A lysine, the only charged residue in the binding site, sits on a loop beside a hydrophobic patch of strands. The target is a DUF2141 domain-containing protein from Alteromonadaceae, possibly a single domain of it, and the binder is a nanobody.

Target sequence: MKTLNTLLQTTLLASTLIFGATTVQASELEVNFIDIERPVGQLMVAIYDSEEAYTNKTQPLKYATVEADADTVTLNFDGLADGTYALMLIHDLNSNGQMDINAMGLPQDGYGFSNNVGMYGLPPFDAASFEVREFASIDVIVRKPVNL

Starting nanobody: QVQLVESGGGLVQTGGSLRLSCAASGRTFSLYDMGWFRQAPGKEREFVSSIDLRGGDTFYANSVKGRFTISRDNAKNTVYLQMNSLKAEDTAVYYCAAAPPLPFDVTDPKWYNYWGQGTQVTVSS

Co-folded model of the target and the binder:
Amino acid sequence: MKTLNTLLQTTLLASTLIFGATTVQASELEVNFIDIERPVGQLMVAIYDSEEAYTNKTQPLKYATVEADADTVTLNFDGLADGTYALMLIHDLNSNGQMDINAMGLPQDGYGFSNNVGMYGLPPFDAASFEVREFASIDVIVRKPVNL
Amino acid sequence: QVQLVESGGGLVQTGGSLRLSCAASGRTFSLYDMGWFRQAPGKEREFVSSIDLRGGDTFYANSVKGRFTISRDNAKNTVYLQMNSLKAEDTAVYYCAAAPPLPFDVTDPKWYNYWGQGTQVTVSS
């Protein structure tokens, strides 16, 4: 009577340990969007996990939107592998889901990149890239449109 | 406003080649990423190829890699699609499209706000 119950408990514990010991490394990224001087509209944010995806602007690993309702807005991303990433954002002032341009072809929405590079156009991946290992926190400046 | 006009479509036999052109009107052509999409009857519009505003970075759908080449000439406000080794499954209306700066995914039609009327490509055996 006791030996059968002990064997069953031992079998269940061994099975649980085998499956329960499988861990997935999941890293977290906190992004603080700062210097939002016009707290209207939304921030549209893309995170790329490779130079090819970033350079080609294809299939971002993460895409998110958040209201730009304060001078600082924070987004958290979880479930990331350890690795190298790049981030771009649009401060979409009218919430139409894209970068607006004026008749002269100049950007009318805000923008930003990780490492606060890029005044105009896409900075190279190595300039914008940052590391995520278990946890990372970065500040990203929301740049105003360039008036020329 | 940007107007886009495709040309170069037509009837071609399997294994043949066509070169599509997309002429843009507007002084801001050099500030747009450009793309080609296609739509066969009864199917959803699908991505074919894209090229960035400087012409340095190109991207292709897997179904056309090695057969199609996108290029642009900003002085002529024109984007091209050279289509070689054409197959029956390439039969579609081909659309040229322009994306405002910083599209997050050039394969997604939602990032393109200017579209041409399309040009028919028909590949027959």

Numbering is sequential along each chain, with no antibody scheme. Nothing here comes from the lab: structures and outcomes alike are computed.

The lysine is the target's K57. The nanobody's CDR3 runs past it and over the hydrophobic patch, while CDR2 meets the target's helical T55 and N56, and CDR1 reaches its loop residues I101 and G105. Each candidate is compared with the reference, the best design so far, which is initially the starting nanobody. All substitutions are in the binder.

Y32L/W111G is computed to be strongly unfavorable. In the reference, Y32 of CDR1 rests on the target's I101, and W111 of CDR3 covers its M44 and I90. The candidate has no reliable placement on the target. Replacing tryptophan with glycine plausibly strips away hydrophobic surface, but the two effects cannot be separated.

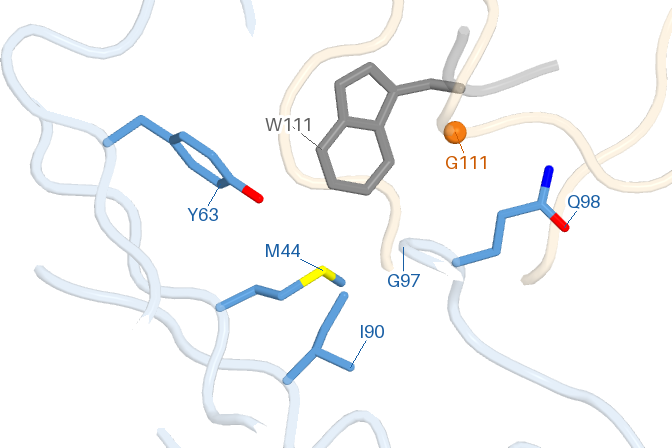
W111G beside the target's M44, Y63 and I90, with the old side chain gray, the new one orange and target residues blue. In every panel, a dashed line is a polar contact in that particular model; the text counts only contacts that most of the models share.

F104M is predicted to bind more weakly. F104 of CDR3 lies against the target's M44, V45, A46, Y63, M88, L89 and I90, and its backbone hydrogen-bonds to Y48. Methionine keeps all of these partners, so the difference may lie in fit, with a flat, rigid ring filling the pocket better than a flexible chain.

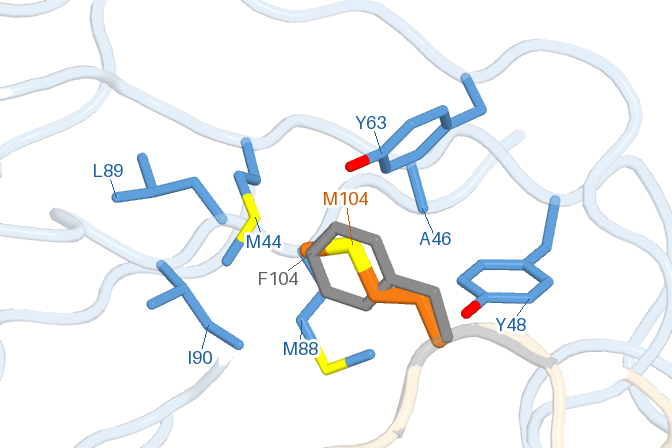
F104M among the target's M44, A46, Y48, Y63, M88 and I90.

With D105T, the modelled interface deteriorates sharply. D105 of CDR3 sits against the target's T58 and P60 and hydrogen-bonds to the backbone of Q59, whereas the threonine candidate finds no dependable binding position. A branched, neutral side chain probably cannot reproduce the carboxylate's bond.

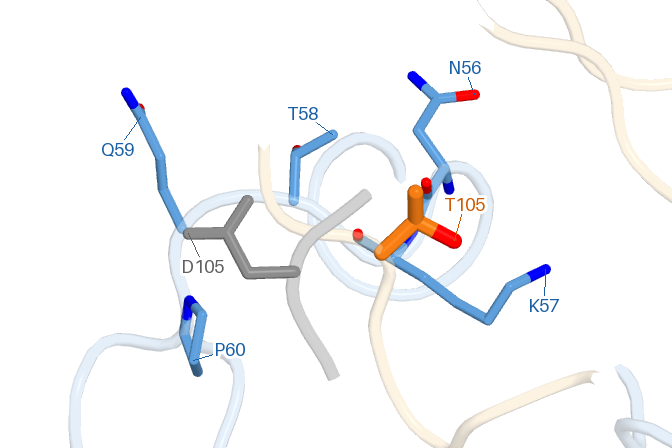
D105T, laid onto the earlier design's pose, with the target's T58, Q59 and P60.

T58H is computed to be neutral, and the reference stays. The binder's T58, in CDR2, only grazes the target's N56, as does histidine. The neighboring binder residue D57 loses contact with the target's T55, at no evident cost.

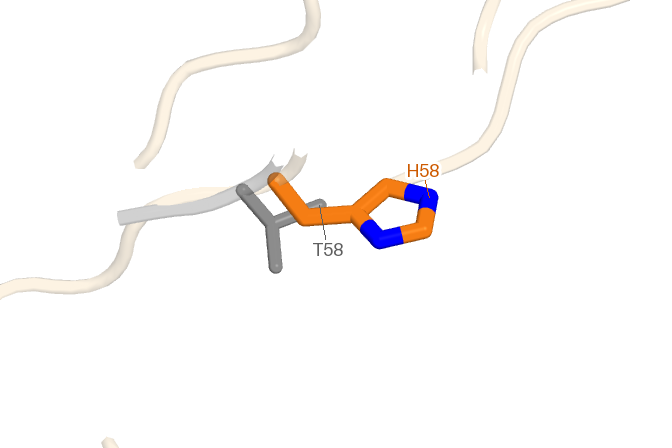
T58H, with no target residue close enough to be drawn.

F59S is expected to make little difference and is not kept. The ring of F59 in CDR2 leans on the target's N56 and T58, which serine hardly reaches. The binder's D105 gains contact with the target's Q59, while its D57 leaves T55. A ring on this polar rim seems to add little.

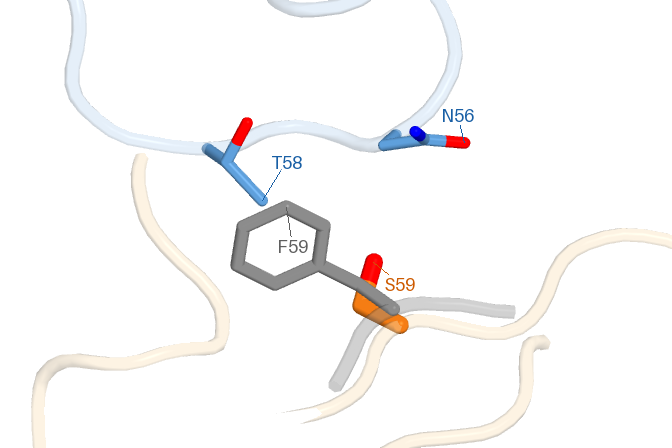
F59S next to the target's N56 and T58.

D33Y leaves the modelled interface about as good as before, so the reference is unchanged. D33 of CDR1 forms a salt bridge with the target's K57, while tyrosine merely brushes K57 and L122. Nearby, the binder's L102 trades the target's F113 for M88, and its P103 slips off K57. The bridge appears dispensable, perhaps because water competes for both charges.

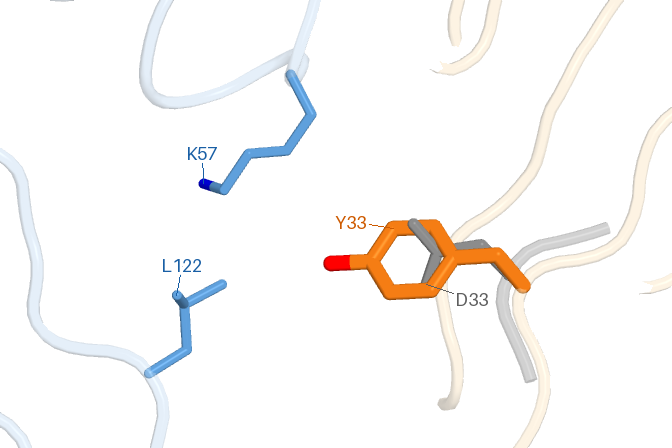
D33Y with the target's K57 and L122.

F59L/P103F is predicted to bind about as tightly as the reference and is set aside. Leucine at 59 keeps only a light touch on the target's N56 and T58, and phenylalanine at 103 lies against its K57, as proline does. The binder's K110 and N113 gain hydrogen bonds to the target's Q98 and M99, without net benefit.

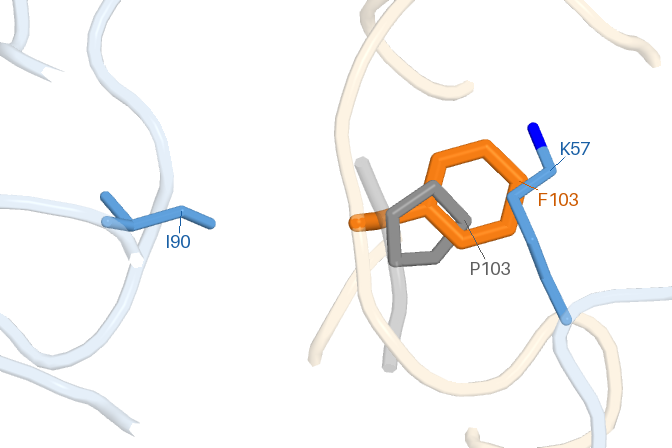
P103F beside the target's K57 and I90.

Y32R is expected neither to help nor to hurt, and is not carried forward. Arginine gives up most of the tyrosine's contact with the target's I101, so that contact seems minor. This points toward W111G as the problem in Y32L/W111G, although leucine at 32 is never tested alone.

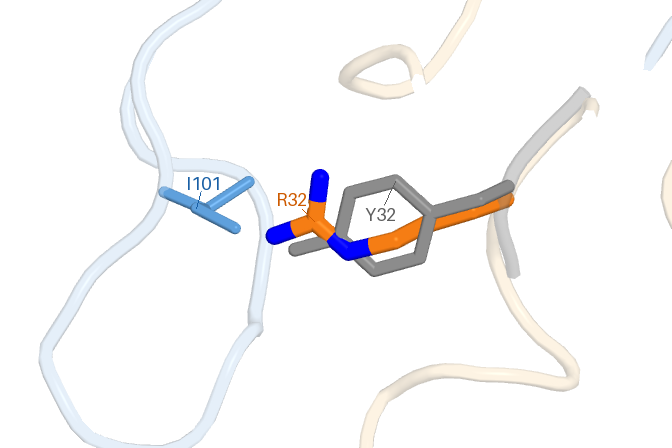
Y32R near the target's I101.

D57T/T107Q is computed to be favorable and becomes the reference. In CDR2, D57 contacts the target's T55, while the new threonine settles against N56. In CDR3, T107 scarcely meets the target's T58, but the longer glutamine rests on it. Neutral polar side chains plausibly suit this uncharged rim, though neither substitution can be credited individually.

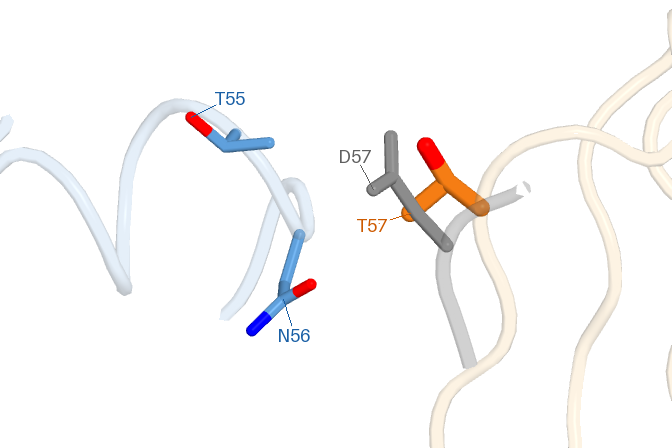
D57T with the target's T55 and N56.

Y32E/F104V is expected to hurt badly. The reference has Y32 on the target's I101 and F104 in the hydrophobic pocket, but the candidate yields no trustworthy complex. Valine is probably too short to fill a pocket where even methionine does less well. The new negative charge at 32 could also contribute.

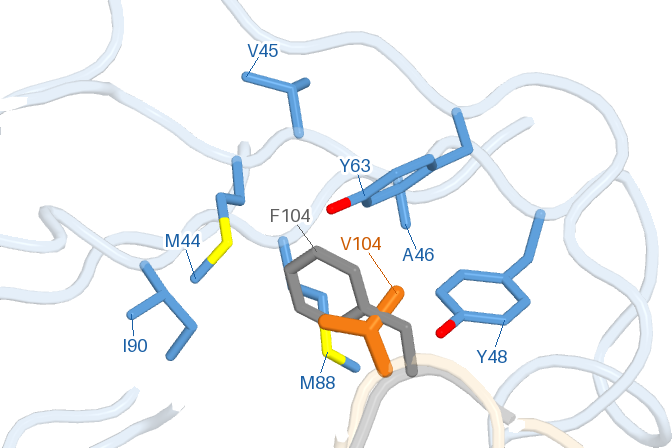
F104V among the target's M44, A46, Y63, M88 and I90.

L102Q is predicted to bind far more weakly. L102 of CDR3 nestles against the target's I90 and F113, and with glutamine the nanobody cannot be placed with confidence. The two side chains are similar in size, so the likely cost is burying a polar amide against nonpolar surface.

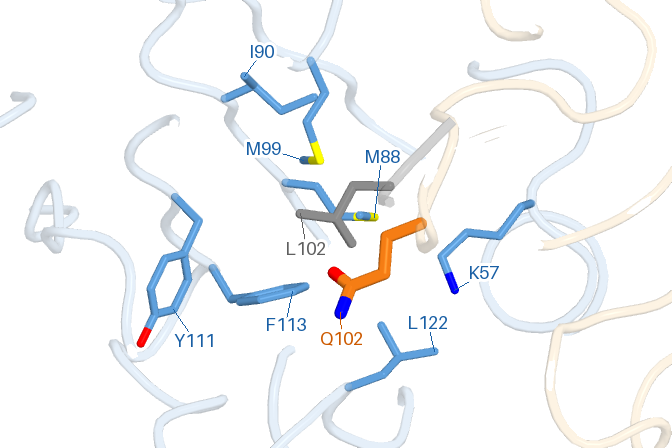
L102Q with the target's M88, I90, M99 and F113.

The modelled interface deteriorates greatly with P103R. Proline lies along the target's K57, and arginine brings a second positive charge close to that lysine. The binder's P101 gains a backbone hydrogen bond to K57 and its L102 reaches the target's M99, but these do not compensate. Since phenylalanine is tolerated here alongside F59L, repulsion is a likelier cause than the loss of proline.

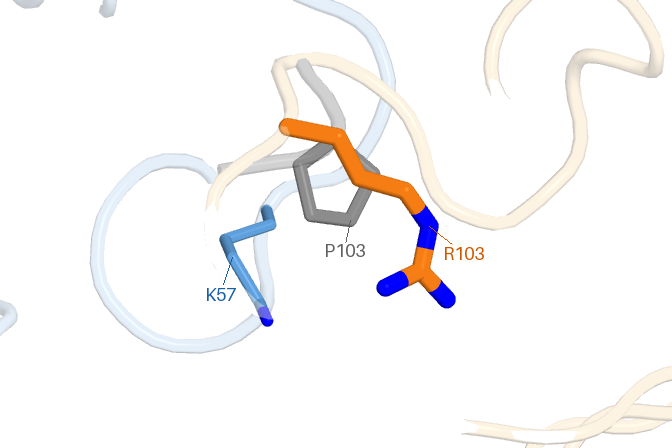
P103R next to the target's K57.

D108E is computed to be strongly favorable, and it joins D57T/T107Q in the new reference. Neither aspartate nor glutamate at this CDR3 position makes steady contact with the target, so the contacts do not explain the gain. An effect on the loop's own shape is possible, but speculative.

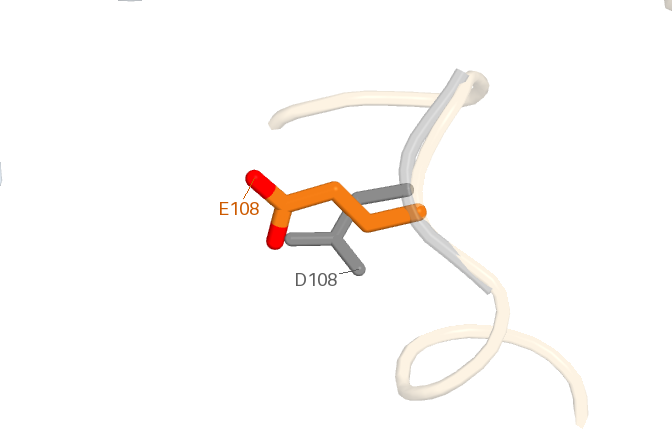
D108E, with no target residue near enough to be drawn.

P101V is expected to hurt considerably. In the reference, P101 of CDR3 rests on the target's M99. Valine keeps that contact and adds P107, and the binder's Y114 reaches the target's I101, but the binder's P100 comes away from M99. The adjacent prolines may hold CDR3 in a shape that matters more than the added contacts.

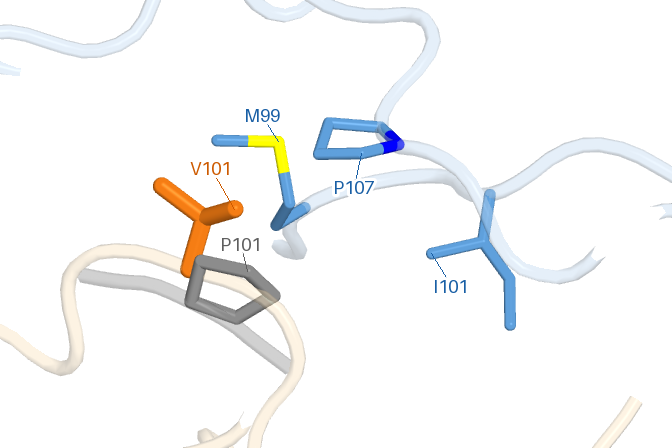
P101V with the target's M99, I101 and P107.

L31I is computed to be unfavorable. Both leucine and isoleucine at this CDR1 position lie on the target's G105, so the contacts offer no explanation. Branching closer to the backbone may make isoleucine a poorer fit against the loop.

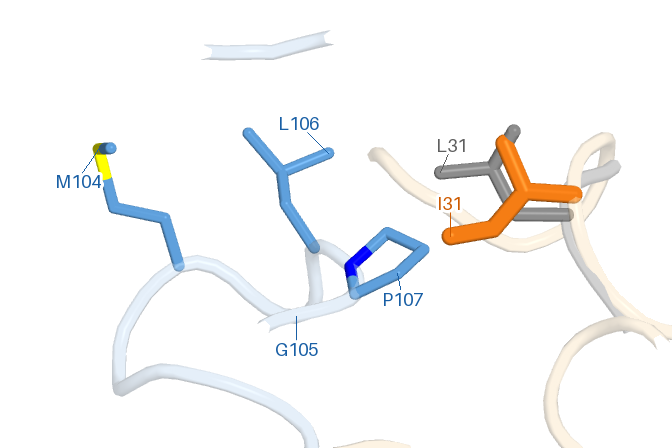
L31I beside the target's M104, G105, L106 and P107.

P103M/D105E is predicted to bind much more weakly. Methionine only skims the target's K57 and M88, losing the proline's closer contact with K57. Glutamate keeps the target's P60 but loses T58 and the hydrogen bond to the Q59 backbone. The binder's P100 and L102 also leave the target's M99 and I90, while its L31 and L53 meet Y120, suggesting a shifted pose. Together with D105T, this hints that position 105 needs aspartate's exact reach, though P103M may share the blame.

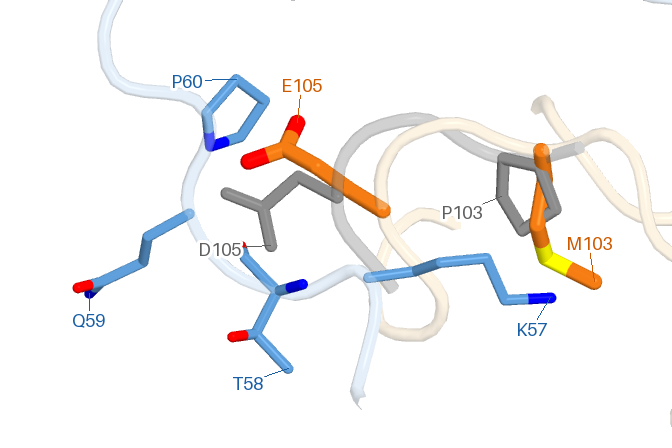
D105E and P103M with the target's K57, T58, Q59 and P60.

The best design overall carries D57T/T107Q/D108E. It is predicted to bind far more tightly than the starting nanobody, with a confidently modelled interface.

Final nanobody: QVQLVESGGGLVQTGGSLRLSCAASGRTFSLYDMGWFRQAPGKEREFVSSIDLRGGTTFYANSVKGRFTISRDNAKNTVYLQMNSLKAEDTAVYYCAAAPPLPFDVQEPKWYNYWGQGTQVTVSS

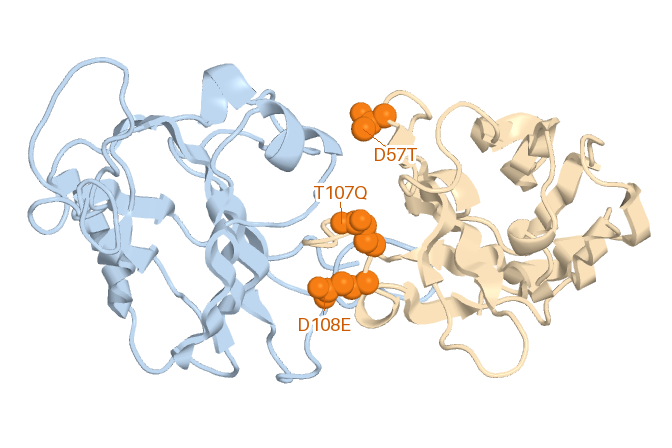
The final complex, with the target pale blue, the binder pale orange and side chains that differ from the start as orange spheres.

Against this target, the predictions favor an interface carried by CDR3. They prefer phenylalanine at binder position 104 for the pocket around the target's M44, A46, Y63, M88 and I90, a hydrophobic leucine at 102 against its I90 and F113, and aspartate at 105 to bond with the Q59 backbone. Proline at 101 and leucine at 31 are worth keeping, as probably is tryptophan at 111. Threonine at 57 and glutamine at 107 are favored as a pair, and glutamate at 108 is favored despite having no steady target contact. Binder positions 32, 33, 58 and 59 each accept at least one quite different side chain. The predictions argue against a positive charge at 103 beside the target's K57, a polar residue at 102, a smaller or more flexible one at 104, and any change at 105 that gives up the hydrogen bond.